# Reading an antibody interface on a helix-turn-helix regulator

The surface this antibody covers is a patch of helices and connecting loops on a helix-turn-helix transcriptional regulator from Bradyrhizobium. The binder is an Fv, with a heavy chain (HC) and a light chain (LC). All structures and binding outcomes here are computer predictions, not measurements.

Target sequence: MLILRTASVISTRWPASFTAPVARSLVLAMMFAREKPAFSKREISCMRWVAEGKSAWEIGMILGISENTVNFHVKNAMRKLGATGRIQAVAIAIRLNVL

Starting Fv: VH: EVQLEESGPELVRPGTSVKISCKASGYTSEDVILGWVKQRPGHGFEWIGDILIKYGFTTNNEKFRGKAILTADTSSSTAYMQLSSLTSEDSAVYFCARHDFKINSLEYWGQGTSVTVSS VL: DIVLTQAAFSNPVTLGASASISCRSSKSLVDDYGVTYLYWYLQKPGQSPQLLIYQASKRFSGAPDRFSGSGSGTDFTLRISRVEAEDVGVYYCAQRLSSSATFGGGTKLEIK

Folding the sequences together gives this model.
């Protein structure tokens, strides 16, 4: 049992799916490791509320800051994540366990 | 069931101030936002501002700067609006309404408080 | 400020007929998620406003199913199929794209 697991992990047993085009794409994605940006506490707080579907002014009311300040934090978070939209930014942030 | 109890009608003289109230009940969320809206005949509705009851945070219409001040008493779940330096243009019905985060707007409206400024 | 434009009166309608009320916004009310921050309220004589339609096309709880909302961006329509006597009142469109809410001037529904 243990010998089979060890032999499965060692280089003599590359699964066919590992060499498939999909597996190669996954390896390329892992090799392009995404840089984990340093988020401020405000950026994290704003992004959590964005993930819950709140608008910028609603977030501002909850946090006691202006809508423009919320938009600034969200824009900066999106830039740090390389995201072009709020939906993509939330998805990347969740994958990075920032949220 | 959400209920908004607004204070009764006010008959006041020009140049004075009045403070009207809206008590919210029947909600289960801590993030209660109440909005204030003015209605005059022939002028439609004008939004005055919103207040988050728990912390007293406000968003205010600049057109009412110096006219309307929003406050809250968290222990009684009551929002207040003080109108100062009253003129005949302040004669209106003033509604409070609850903002709902799921619809992103005012959902339930009180019955309104009539303010009449008699010159 | 976002200006919402409504005609002051609808054409008078016969009971049971359809009515349409239009609202035009000076600015698009759609966000990145496709949410449209346009709302329809009914104010019956002597009453406070009642929400009928939220986010342009969604019926609020308790609104009769003969009310429907449509439109995109800047042009919106409230449609009332089978108008009833209780539908008499003033219909307001409203927007809340940002913290500053604005209202249309209202359209009075008249029954012939």
């Amino acid at each position: 049992m243990l010998i089979l697991r060890t032999a499965s992990v060692i280089s003599t047993r590359w699964p066919a799916s590992f060499t498939a085009p999909v597996a190669r794409s996954l390896v390329l994605a892992m090799m392009f490791a995404r840089e984990k940006p340093a988020f401020s506490k405000r950026e994290i707080s704003c992004m959590r509320w964005v993930a819950e579907g709140k608008s910028a002014w609603e977030i501002g009311m909850i946090l006691g800051i202006s809508e423009n300040t919320v938009n600034f934090h969200v824009k900066n978070a999106m830039r740090k994540l390389g995201a072009t939209g709020r939906i993509q930014a939330v998805a990347i942030a969740i994958r990075l366990n920032v949220l | 069931e959400v209920q908004l109890e607004e204070s009764g009608p006010e008959l006041v003289r020009p140049g004075t101030s009045v403070k009207i109230s809206c008590k919210a009940s029947g909600y289960t969320s801590e993030d209660v936002i109440l909005g204030w809206v003015k209605q005059r005949p022939g002028h439609g509705f004008e939004w005055i501002g919103d207040i988050l009851i728990k912390y007293g945070f406000t968003t205010n219409n600049e057109k009412f700067r110096g006219k309307a001040i929003l406050t809250a008493d968290t222990s009684s779940s009551t929002a207040y609006m003080q109108l100062s330096s009253l003129t005949s243009e302040d004669s209106a019905v003033y509604f409070c309404a609850r903002h709902d985060f799921k619809i992103n707007s005012l959902e339930y409206w009180g019955q309104g408080t009539s303010v009449t400024v008699s010159s | 400020d976002i200006v919402l434009t409504q005609a002051a009166f609808s054409n008078p309608v016969t009971l049971g007929a359809s009515a349409s009320i239009s609202c035009r916004s000076s600015k698009s009310l759609v966000d990145d998620y496709g949410v449209t921050y346009l709302y329809w309220y009914l104010q019956k004589p002597g009453q406070s406003p009642q929400l009928l339609i939220y986010q342009a096309s969604k019926r609020f709880s308790g609104a009769p199913d003969r009310f429907s909302g449509s439109g995109s961006g800047t042009d919106f329509t409230l449609r009332i199929s089978r108008v009833e006597a209780e539908d008499v009142g003033v219909y307001y469109c409203a927007q809340r794209l940002s913290s500053s809410a604005t209202f249309g001037g209202g359209t009075k529904l008249e029954i012939k």

Numbering runs sequentially along each chain, not by an antibody scheme. Binder residues carry HC or LC, and unprefixed residues belong to the target. Each step mutates the working design, the best so far, and is compared with it.

## Step 1

HC Leu52, in CDR-H2, rests against the target's Met61. Is HC p.Leu52Asn predicted to bind less well than the working design?

No, about as well, and the leucine stays. Asparagine hydrogen-bonds to the Met61 backbone, which plausibly offsets the lost hydrophobic contact.

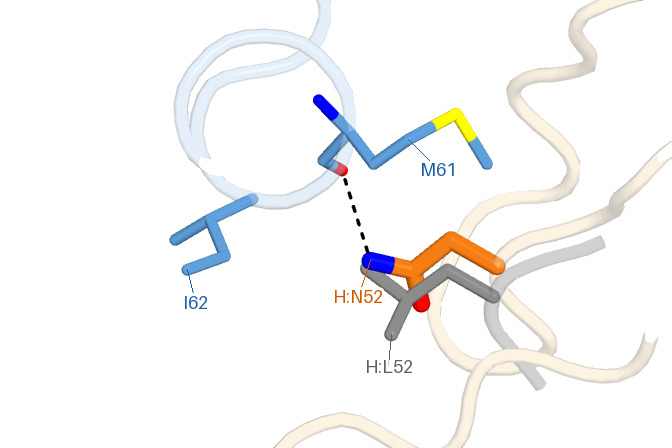
HC p.Leu52Asn beside Met61 and Ile62, with the old side chain gray, the new one orange and target residues blue. The close-ups each come from a single predicted structure, whose polar contacts are dashed; the discussion ignores those that don't recur across predictions.

## Step 2

HC Asp100 in CDR-H3 grazes Glu58, and LC Ser99 in CDR-L3 lies against Trp57. Would dropping HC p.Asp100Asn/LC p.Ser99Asn mean missing a better predicted binder?

No, drop it: predicted binding falls sharply, and no reliable pose emerges. A larger amide might crowd Trp57, but the two mutations cannot be judged separately here.

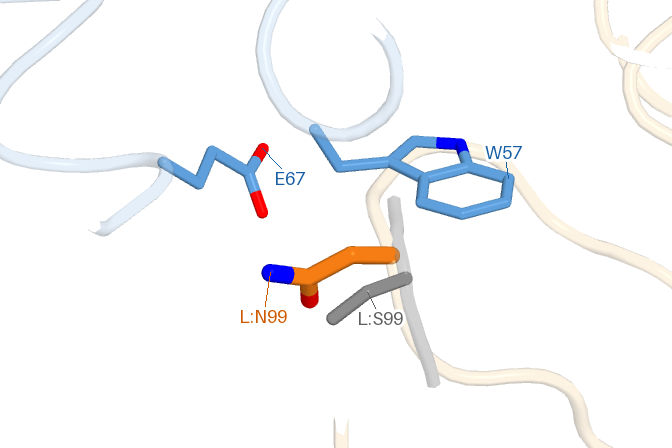
LC p.Ser99Asn near Trp57 and Glu67, laid onto the earlier pose.

## Step 3

HC Ile33 in CDR-H1 contacts Met61, while LC Asp31 in CDR-L1 forms a salt bridge with Arg86. Is HC p.Ile33Ser/LC p.Asp31Ile neutral for predicted binding?

No, it is very detrimental and is discarded. The binder's placement becomes uncertain. Serine offers methionine little nonpolar surface and isoleucine cannot pair with arginine, so either could be responsible.

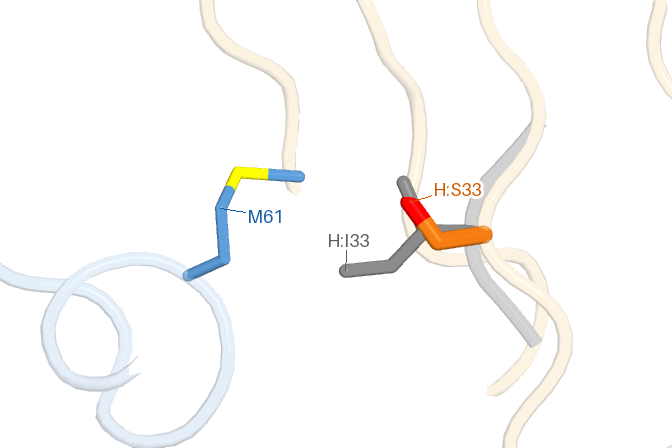
HC p.Ile33Ser near Met61, laid onto the earlier pose.

## Step 4

In CDR-H2, HC Ile51 brushes Met61 and HC Thr59 sits against it. Does HC p.Ile51Arg/p.Thr59Gly strengthen predicted binding?

No, it weakens it greatly, leaving no trustworthy pose, and the working design stands. Glycine removes a side chain from beside Met61, while a long, charged arginine may disturb the loop's base.

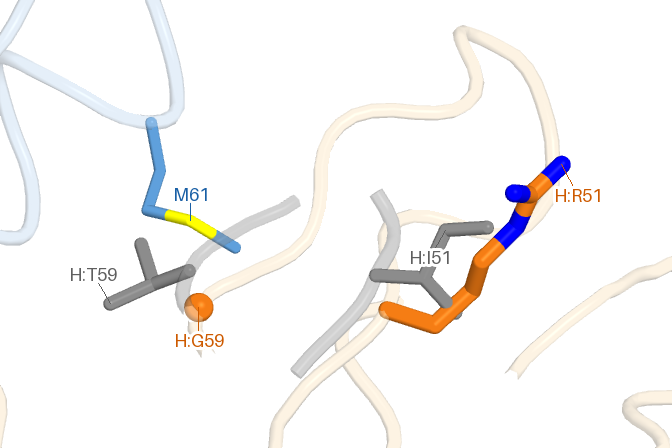
HC p.Ile51Arg/p.Thr59Gly with Met61.

## Step 5

In CDR-H3, HC His99 contacts Trp57 and Glu58, hydrogen-bonding to the latter. HC Phe101 covers Lys54, Glu58 and Ile62. Is HC p.His99Phe/p.Phe101Asn expected to bind less well?

Yes, far less well, and it is set aside. No dependable complex is modelled. Phenylalanine cannot replace histidine's hydrogen bond, and asparagine gives up a broad hydrophobic face; both losses may matter.

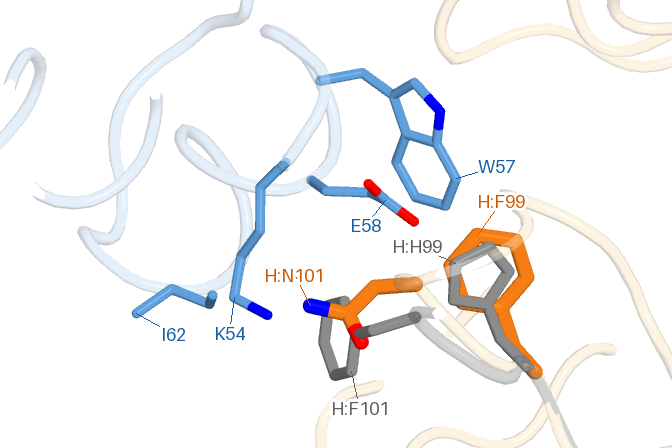
HC p.His99Phe/p.Phe101Asn with Lys54, Trp57, Glu58 and Ile62, laid onto the earlier pose.

## Step 6

LC Arg96 in CDR-L3 lies against Trp57. Would leaving out LC p.Arg96Tyr cost us a better predicted binder?

No, leave it out: computed binding drops steeply and the pose becomes unreliable. This single mutation shows that the position matters. Arginine's flexible chain and positive charge can suit a tryptophan ring, and a rigid, neutral tyrosine apparently cannot stand in.

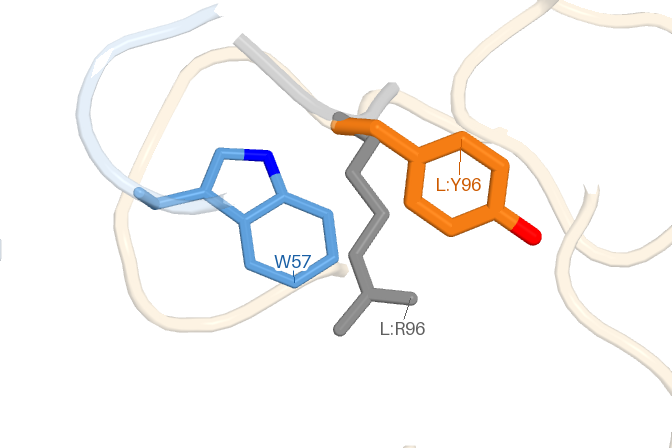
LC p.Arg96Tyr beside Trp57, laid onto the earlier pose.

## Step 7

HC Ile51 only skims Met61, whereas HC Phe101 meets Lys54, Glu58 and Ile62. Is HC p.Ile51Val/p.Phe101Leu a neutral change in the prediction?

No, it is highly detrimental and is not kept. Both residues remain hydrophobic while shrinking, yet the binder finds no convincing placement. The contacts do not reveal which mutation is responsible.

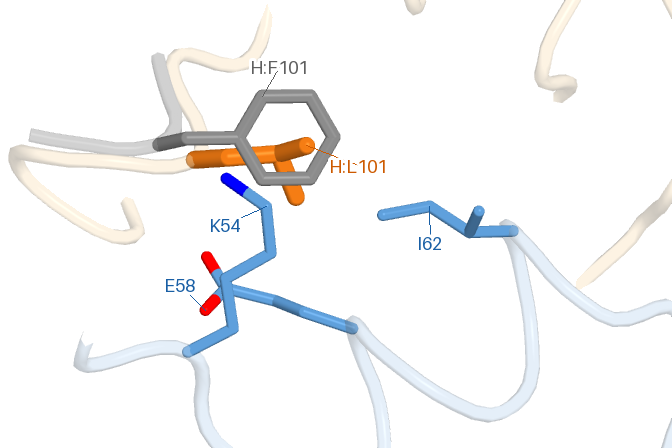
HC p.Phe101Leu with Lys54, Glu58 and Ile62, laid onto the earlier pose.

## Step 8

HC Asp50 in CDR-H2 lightly touches Trp57 and Met61, HC Leu52 contacts Met61, and LC Leu97 has no steady target partner. Does HC p.Asp50Val/HC p.Leu52Ile/LC p.Leu97Trp strengthen modelled binding?

No, it becomes much weaker, with no credible pose, so none is retained. Lost charge, altered branching and added bulk are all possible causes.

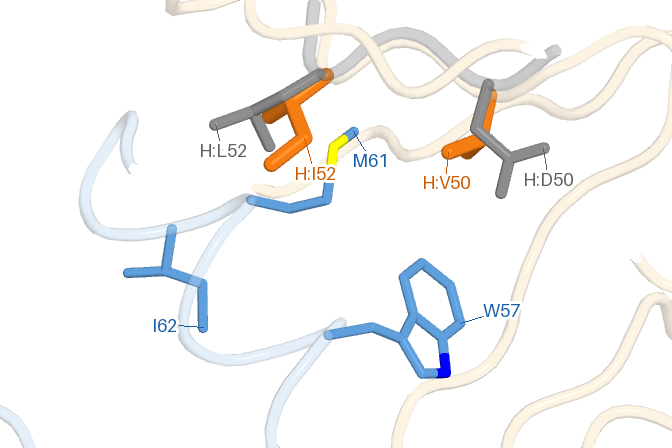
HC p.Asp50Val/p.Leu52Ile with Trp57, Met61 and Ile62, laid onto the earlier pose.

## Step 9

HC Asp31 in CDR-H1 makes no lasting contact with the target. Is HC p.Asp31Tyr predicted to bind less well?

No, it binds better in the model and becomes the working design. The tyrosine reaches Trp49 and Ile62. Its ring probably helps by covering nonpolar surface that a short, charged aspartate leaves unused.

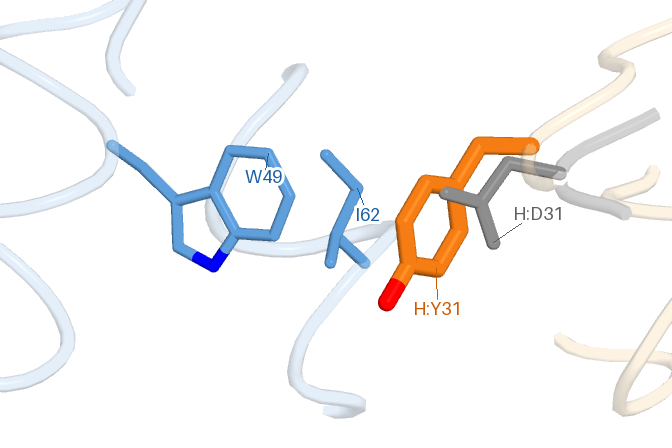
HC p.Asp31Tyr with Trp49 and Ile62.

## Step 10

HC Asp50 sits at the fringe of Trp57 and Met61. Would dropping HC p.Asp50Lys mean missing a better predicted binder?

No, drop it: predicted binding declines severely, and no pose can be trusted. Such light contacts hardly explain the loss. The added length or reversed charge may upset the surrounding binder residues.

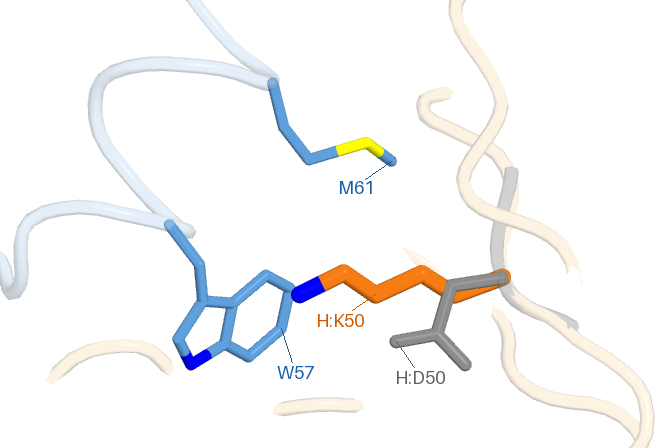
HC p.Asp50Lys near Trp57 and Met61, laid onto the earlier pose.

## Step 11

HC Thr59 leans on Met61, which HC Ile51 just reaches. Is HC p.Ile51Val/p.Thr59Phe neutral for computed binding?

No, it is strongly detrimental and is rejected, with the pose unresolved. Phenylalanine may be too bulky here. However, every variant altering HC Ile51 has fared badly, so that residue may support the loop, although it is never mutated alone.

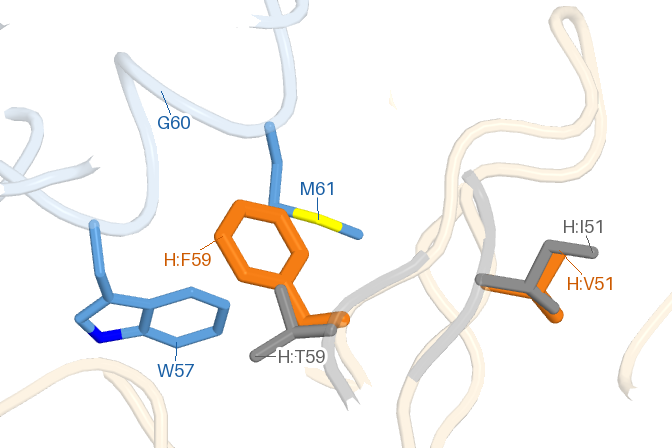
HC p.Ile51Val/p.Thr59Phe with Trp57, Gly60 and Met61, laid onto the earlier pose.

## Step 12

HC Leu34 in CDR-H1 has no steady contact with the target. Does HC p.Leu34Ile strengthen predicted binding?

No, it stays about the same, and leucine remains. Isoleucine also stays off the target, as might be expected of so similar a residue. Elsewhere, the LC Ser99 backbone gains a hydrogen bond to Glu67 without evident benefit.

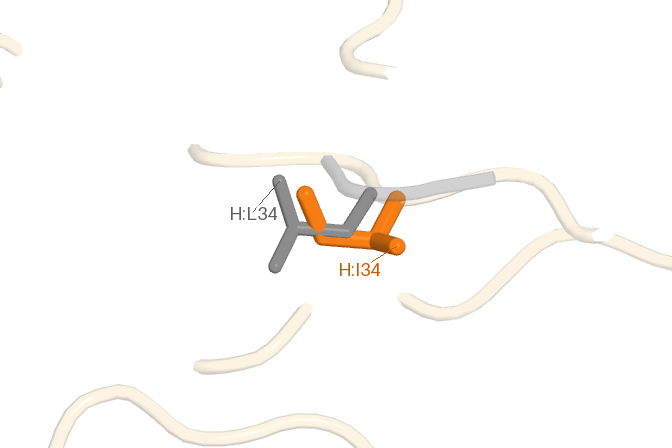
HC p.Leu34Ile, with no target residue close enough to draw.

## Step 13

HC Tyr55 in CDR-H2 grazes Ile62. In CDR-H3, HC Phe101 covers Lys54, Glu58 and Ile62, and HC Asn104 hydrogen-bonds to Glu58. Is HC p.Tyr55Asn/p.Phe101Leu/p.Asn104Ser expected to bind less well?

No, it is predicted to bind better, and all three mutations join the working design. HC Asn55 hydrogen-bonds to the Met61 backbone, HC Leu101 keeps Lys54 and Glu58 but releases Ile62, and HC Ser104 preserves the Glu58 bond. HC Phe57 gains Met61 and Ile65, while HC His99 loses its packing against Glu58.

Smaller side chains may let the loops settle closer, though no one mutation can take the credit. Leucine is evidently acceptable at HC 101 in this setting, adding to the suspicion of HC p.Ile51Val in step 7.

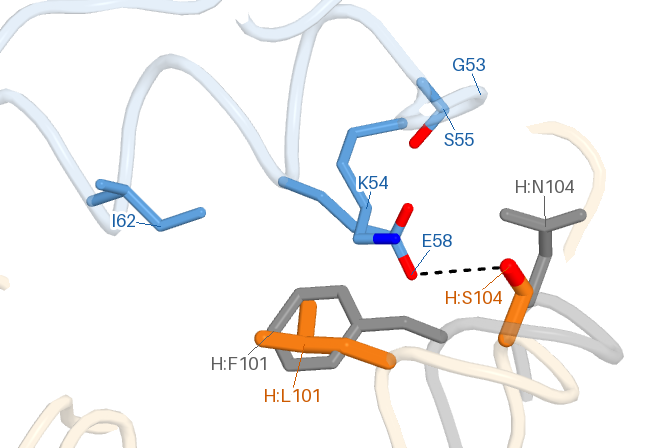
HC p.Phe101Leu/p.Asn104Ser with Gly53, Lys54, Ser55, Glu58 and Ile62.

## Step 14

HC Asp50 brushes Trp57 and Met61, and LC Ser98 in CDR-L3 brushes Trp57 and Glu67. Would omitting HC p.Asp50Tyr/LC p.Ser98Met forfeit a better predicted binder?

No, omit it: predicted binding declines. HC Tyr50 presses against Trp57 and Met61, while LC Met98 stays peripheral. LC Ser99 gains a hydrogen bond to Glu67, but HC Asn55 loses its bond to the Met61 backbone. The added bulk may shift CDR-H2, costing more than the new contacts return.

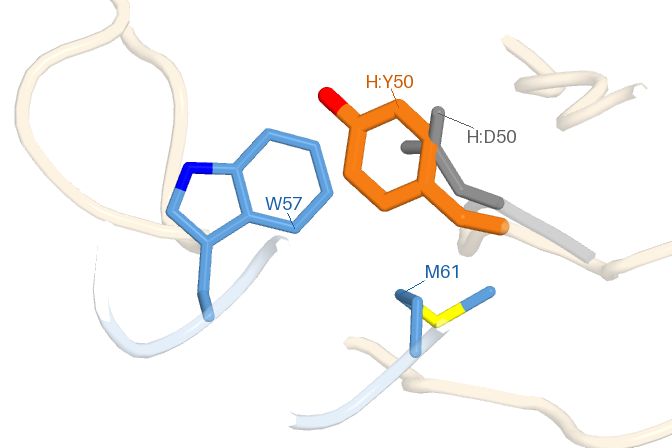
HC p.Asp50Tyr with Trp57 and Met61.

## Step 15

HC Asp100 grazes Glu58, and LC Tyr37 in CDR-L1 has no steady target contact. Is HC p.Asp100Asn/LC p.Tyr37Gln neutral for predicted binding?

No, it is beneficial, and both mutations enter the working design. Neither new residue holds the target steadily, so the effect looks indirect. The HC Leu101 backbone now hydrogen-bonds to Lys54. LC Tyr33 leaves Ile87, meets Gly53 and bonds to the Lys54 backbone.

Removing a negative charge near Glu58 may help, as may room freed by the glutamine. The result also points toward LC p.Ser99Asn as the trouble in step 2, though the background differs.

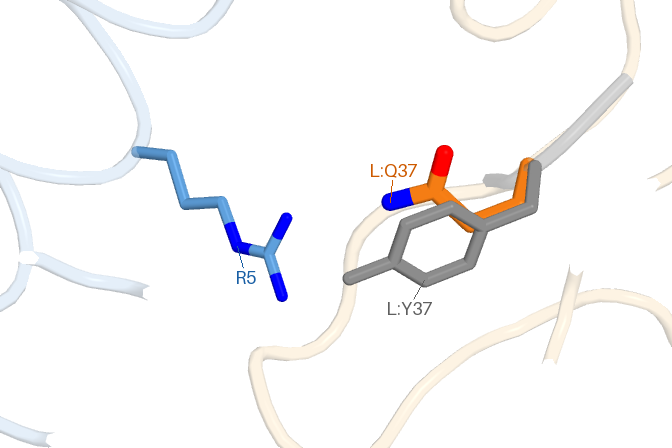
LC p.Tyr37Gln with the target's Arg5, the old binder laid onto the new pose.

## Step 16

HC Leu52 rests on Met61, and HC Ser104 hydrogen-bonds to Glu58. Does HC p.Leu52Asp/p.Ser104Asn strengthen modelled binding?

No, it becomes far weaker, and the pair is discarded. HC Asp52 only skims Met61 and Ile62. HC Asn104 lies against Glu58 but bonds to Trp57 instead. LC Ser98 loses its backbone bond to Trp57, while new bonds link HC Asn55 to the Ile62 backbone and LC Ser99 to Glu67.

A charge beside hydrophobic residues is a plausible cost. So is the lost Glu58 bond, although asparagine makes that bond in the starting design.

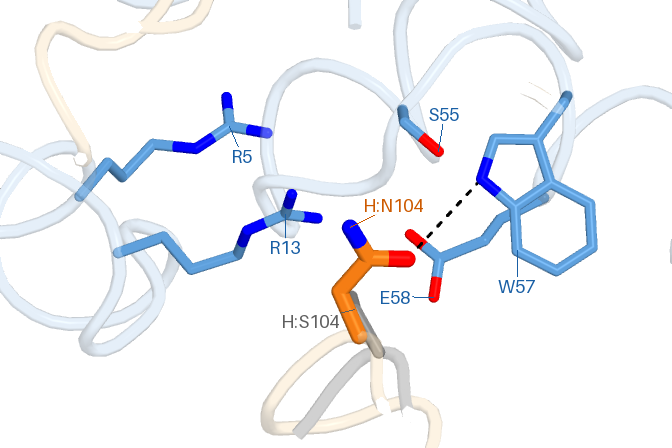
HC p.Ser104Asn with Arg5, Arg13, Ser55, Trp57 and Glu58.

## Step 17

HC Leu52 contacts Met61, while HC Glu107 in CDR-H3 and LC Thr36 in CDR-L1 have no steady partners on the target. Is HC p.Leu52Asn/HC p.Glu107Asp/LC p.Thr36Ser predicted to bind less well?

No, about equally well, so the working design stands. HC Asn52 bonds to the Met61 backbone, and the other two stay off the target. HC Asn55 gains a bond to the Ile62 backbone, and HC Leu101 reaches Ile62. These gains seem only to balance the lost leucine contact.

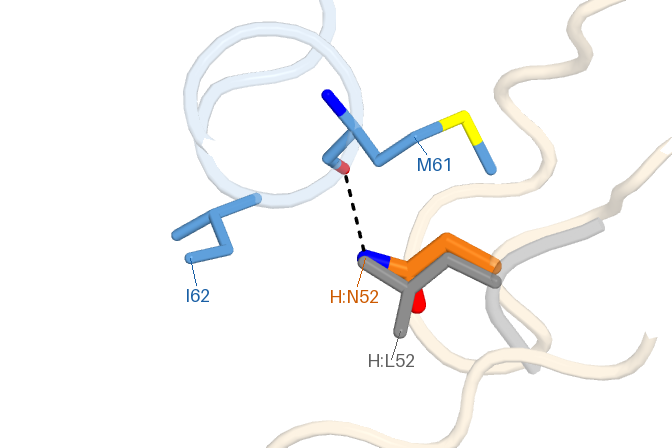
HC p.Leu52Asn with Met61 and Ile62.

## Step 18

HC Leu52 still lies on Met61. Would dropping HC p.Leu52Asn, taken alone, mean missing a better predicted binder?

No, its computed binding is about the same, and leucine is retained. The Met61 backbone bond and both Ile62 contacts from step 17 reappear, so they do not require that step's other mutations. This position seems to accept either hydrophobic packing or a neutral hydrogen bond.

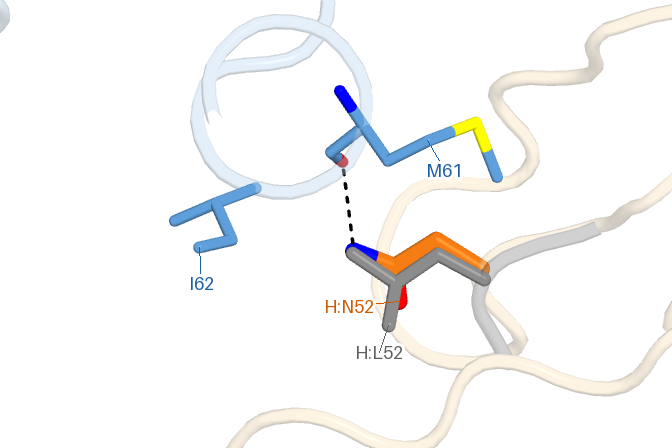
HC p.Leu52Asn beside Met61 and Ile62.

## What the target wants

The best design is the one from step 15, carrying HC p.Asp31Tyr/p.Tyr55Asn/p.Asp100Asn/p.Phe101Leu/p.Asn104Ser and LC p.Tyr37Gln. It is predicted to bind far better than the start, with moderate confidence in its interface.

Final Fv: VH: EVQLEESGPELVRPGTSVKISCKASGYTSEYVILGWVKQRPGHGFEWIGDILIKNGFTTNNEKFRGKAILTADTSSSTAYMQLSSLTSEDSAVYFCARHNLKISSLEYWGQGTSVTVSS VL: DIVLTQAAFSNPVTLGASASISCRSSKSLVDDYGVTQLYWYLQKPGQSPQLLIYQASKRFSGAPDRFSGSGSGTDFTLRISRVEAEDVGVYYCAQRLSSSATFGGGTKLEIK

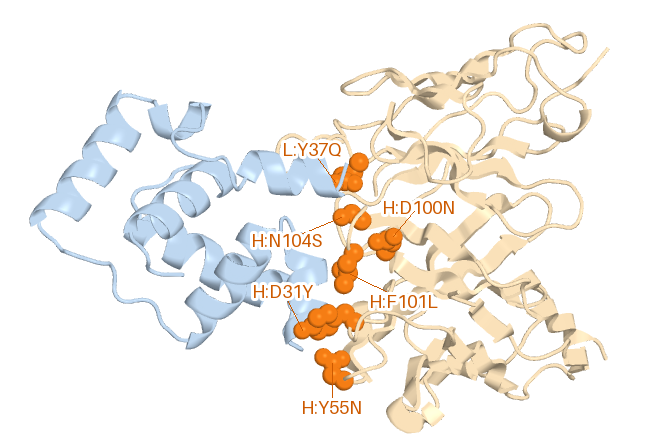
The final complex, with the target pale blue, the binder pale orange and side chains that differ from the start as orange spheres.

The predictions favor an interface centered on Trp57, Glu58 and Met61. Trp57 is met by LC Arg96, LC Ser99, HC Asp50 and HC His99, with a backbone hydrogen bond from LC Ser98. Glu58 takes hydrogen bonds from the polar HC His99 and HC Ser104. Met61 is surrounded by the nonpolar surfaces of HC Ile33, Leu52, Phe57 and Thr59, while its backbone accepts a neutral amide, HC Asn55.

At the edges, an aromatic ring at HC 31 covers Trp49 and Ile62, the only gain traced to a single mutation. HC Leu101 and LC Tyr33 hold Lys54 through packing and hydrogen bonds, and the acidic LC Asp32 pairs with Arg86.

The clearest things to avoid are tyrosine at LC 96 and lysine at HC 50. On evidence from combined mutations only, the predictions also favor keeping HC Ile51, His99 and Thr59, a small residue at LC 99, and an uncharged one at HC 52.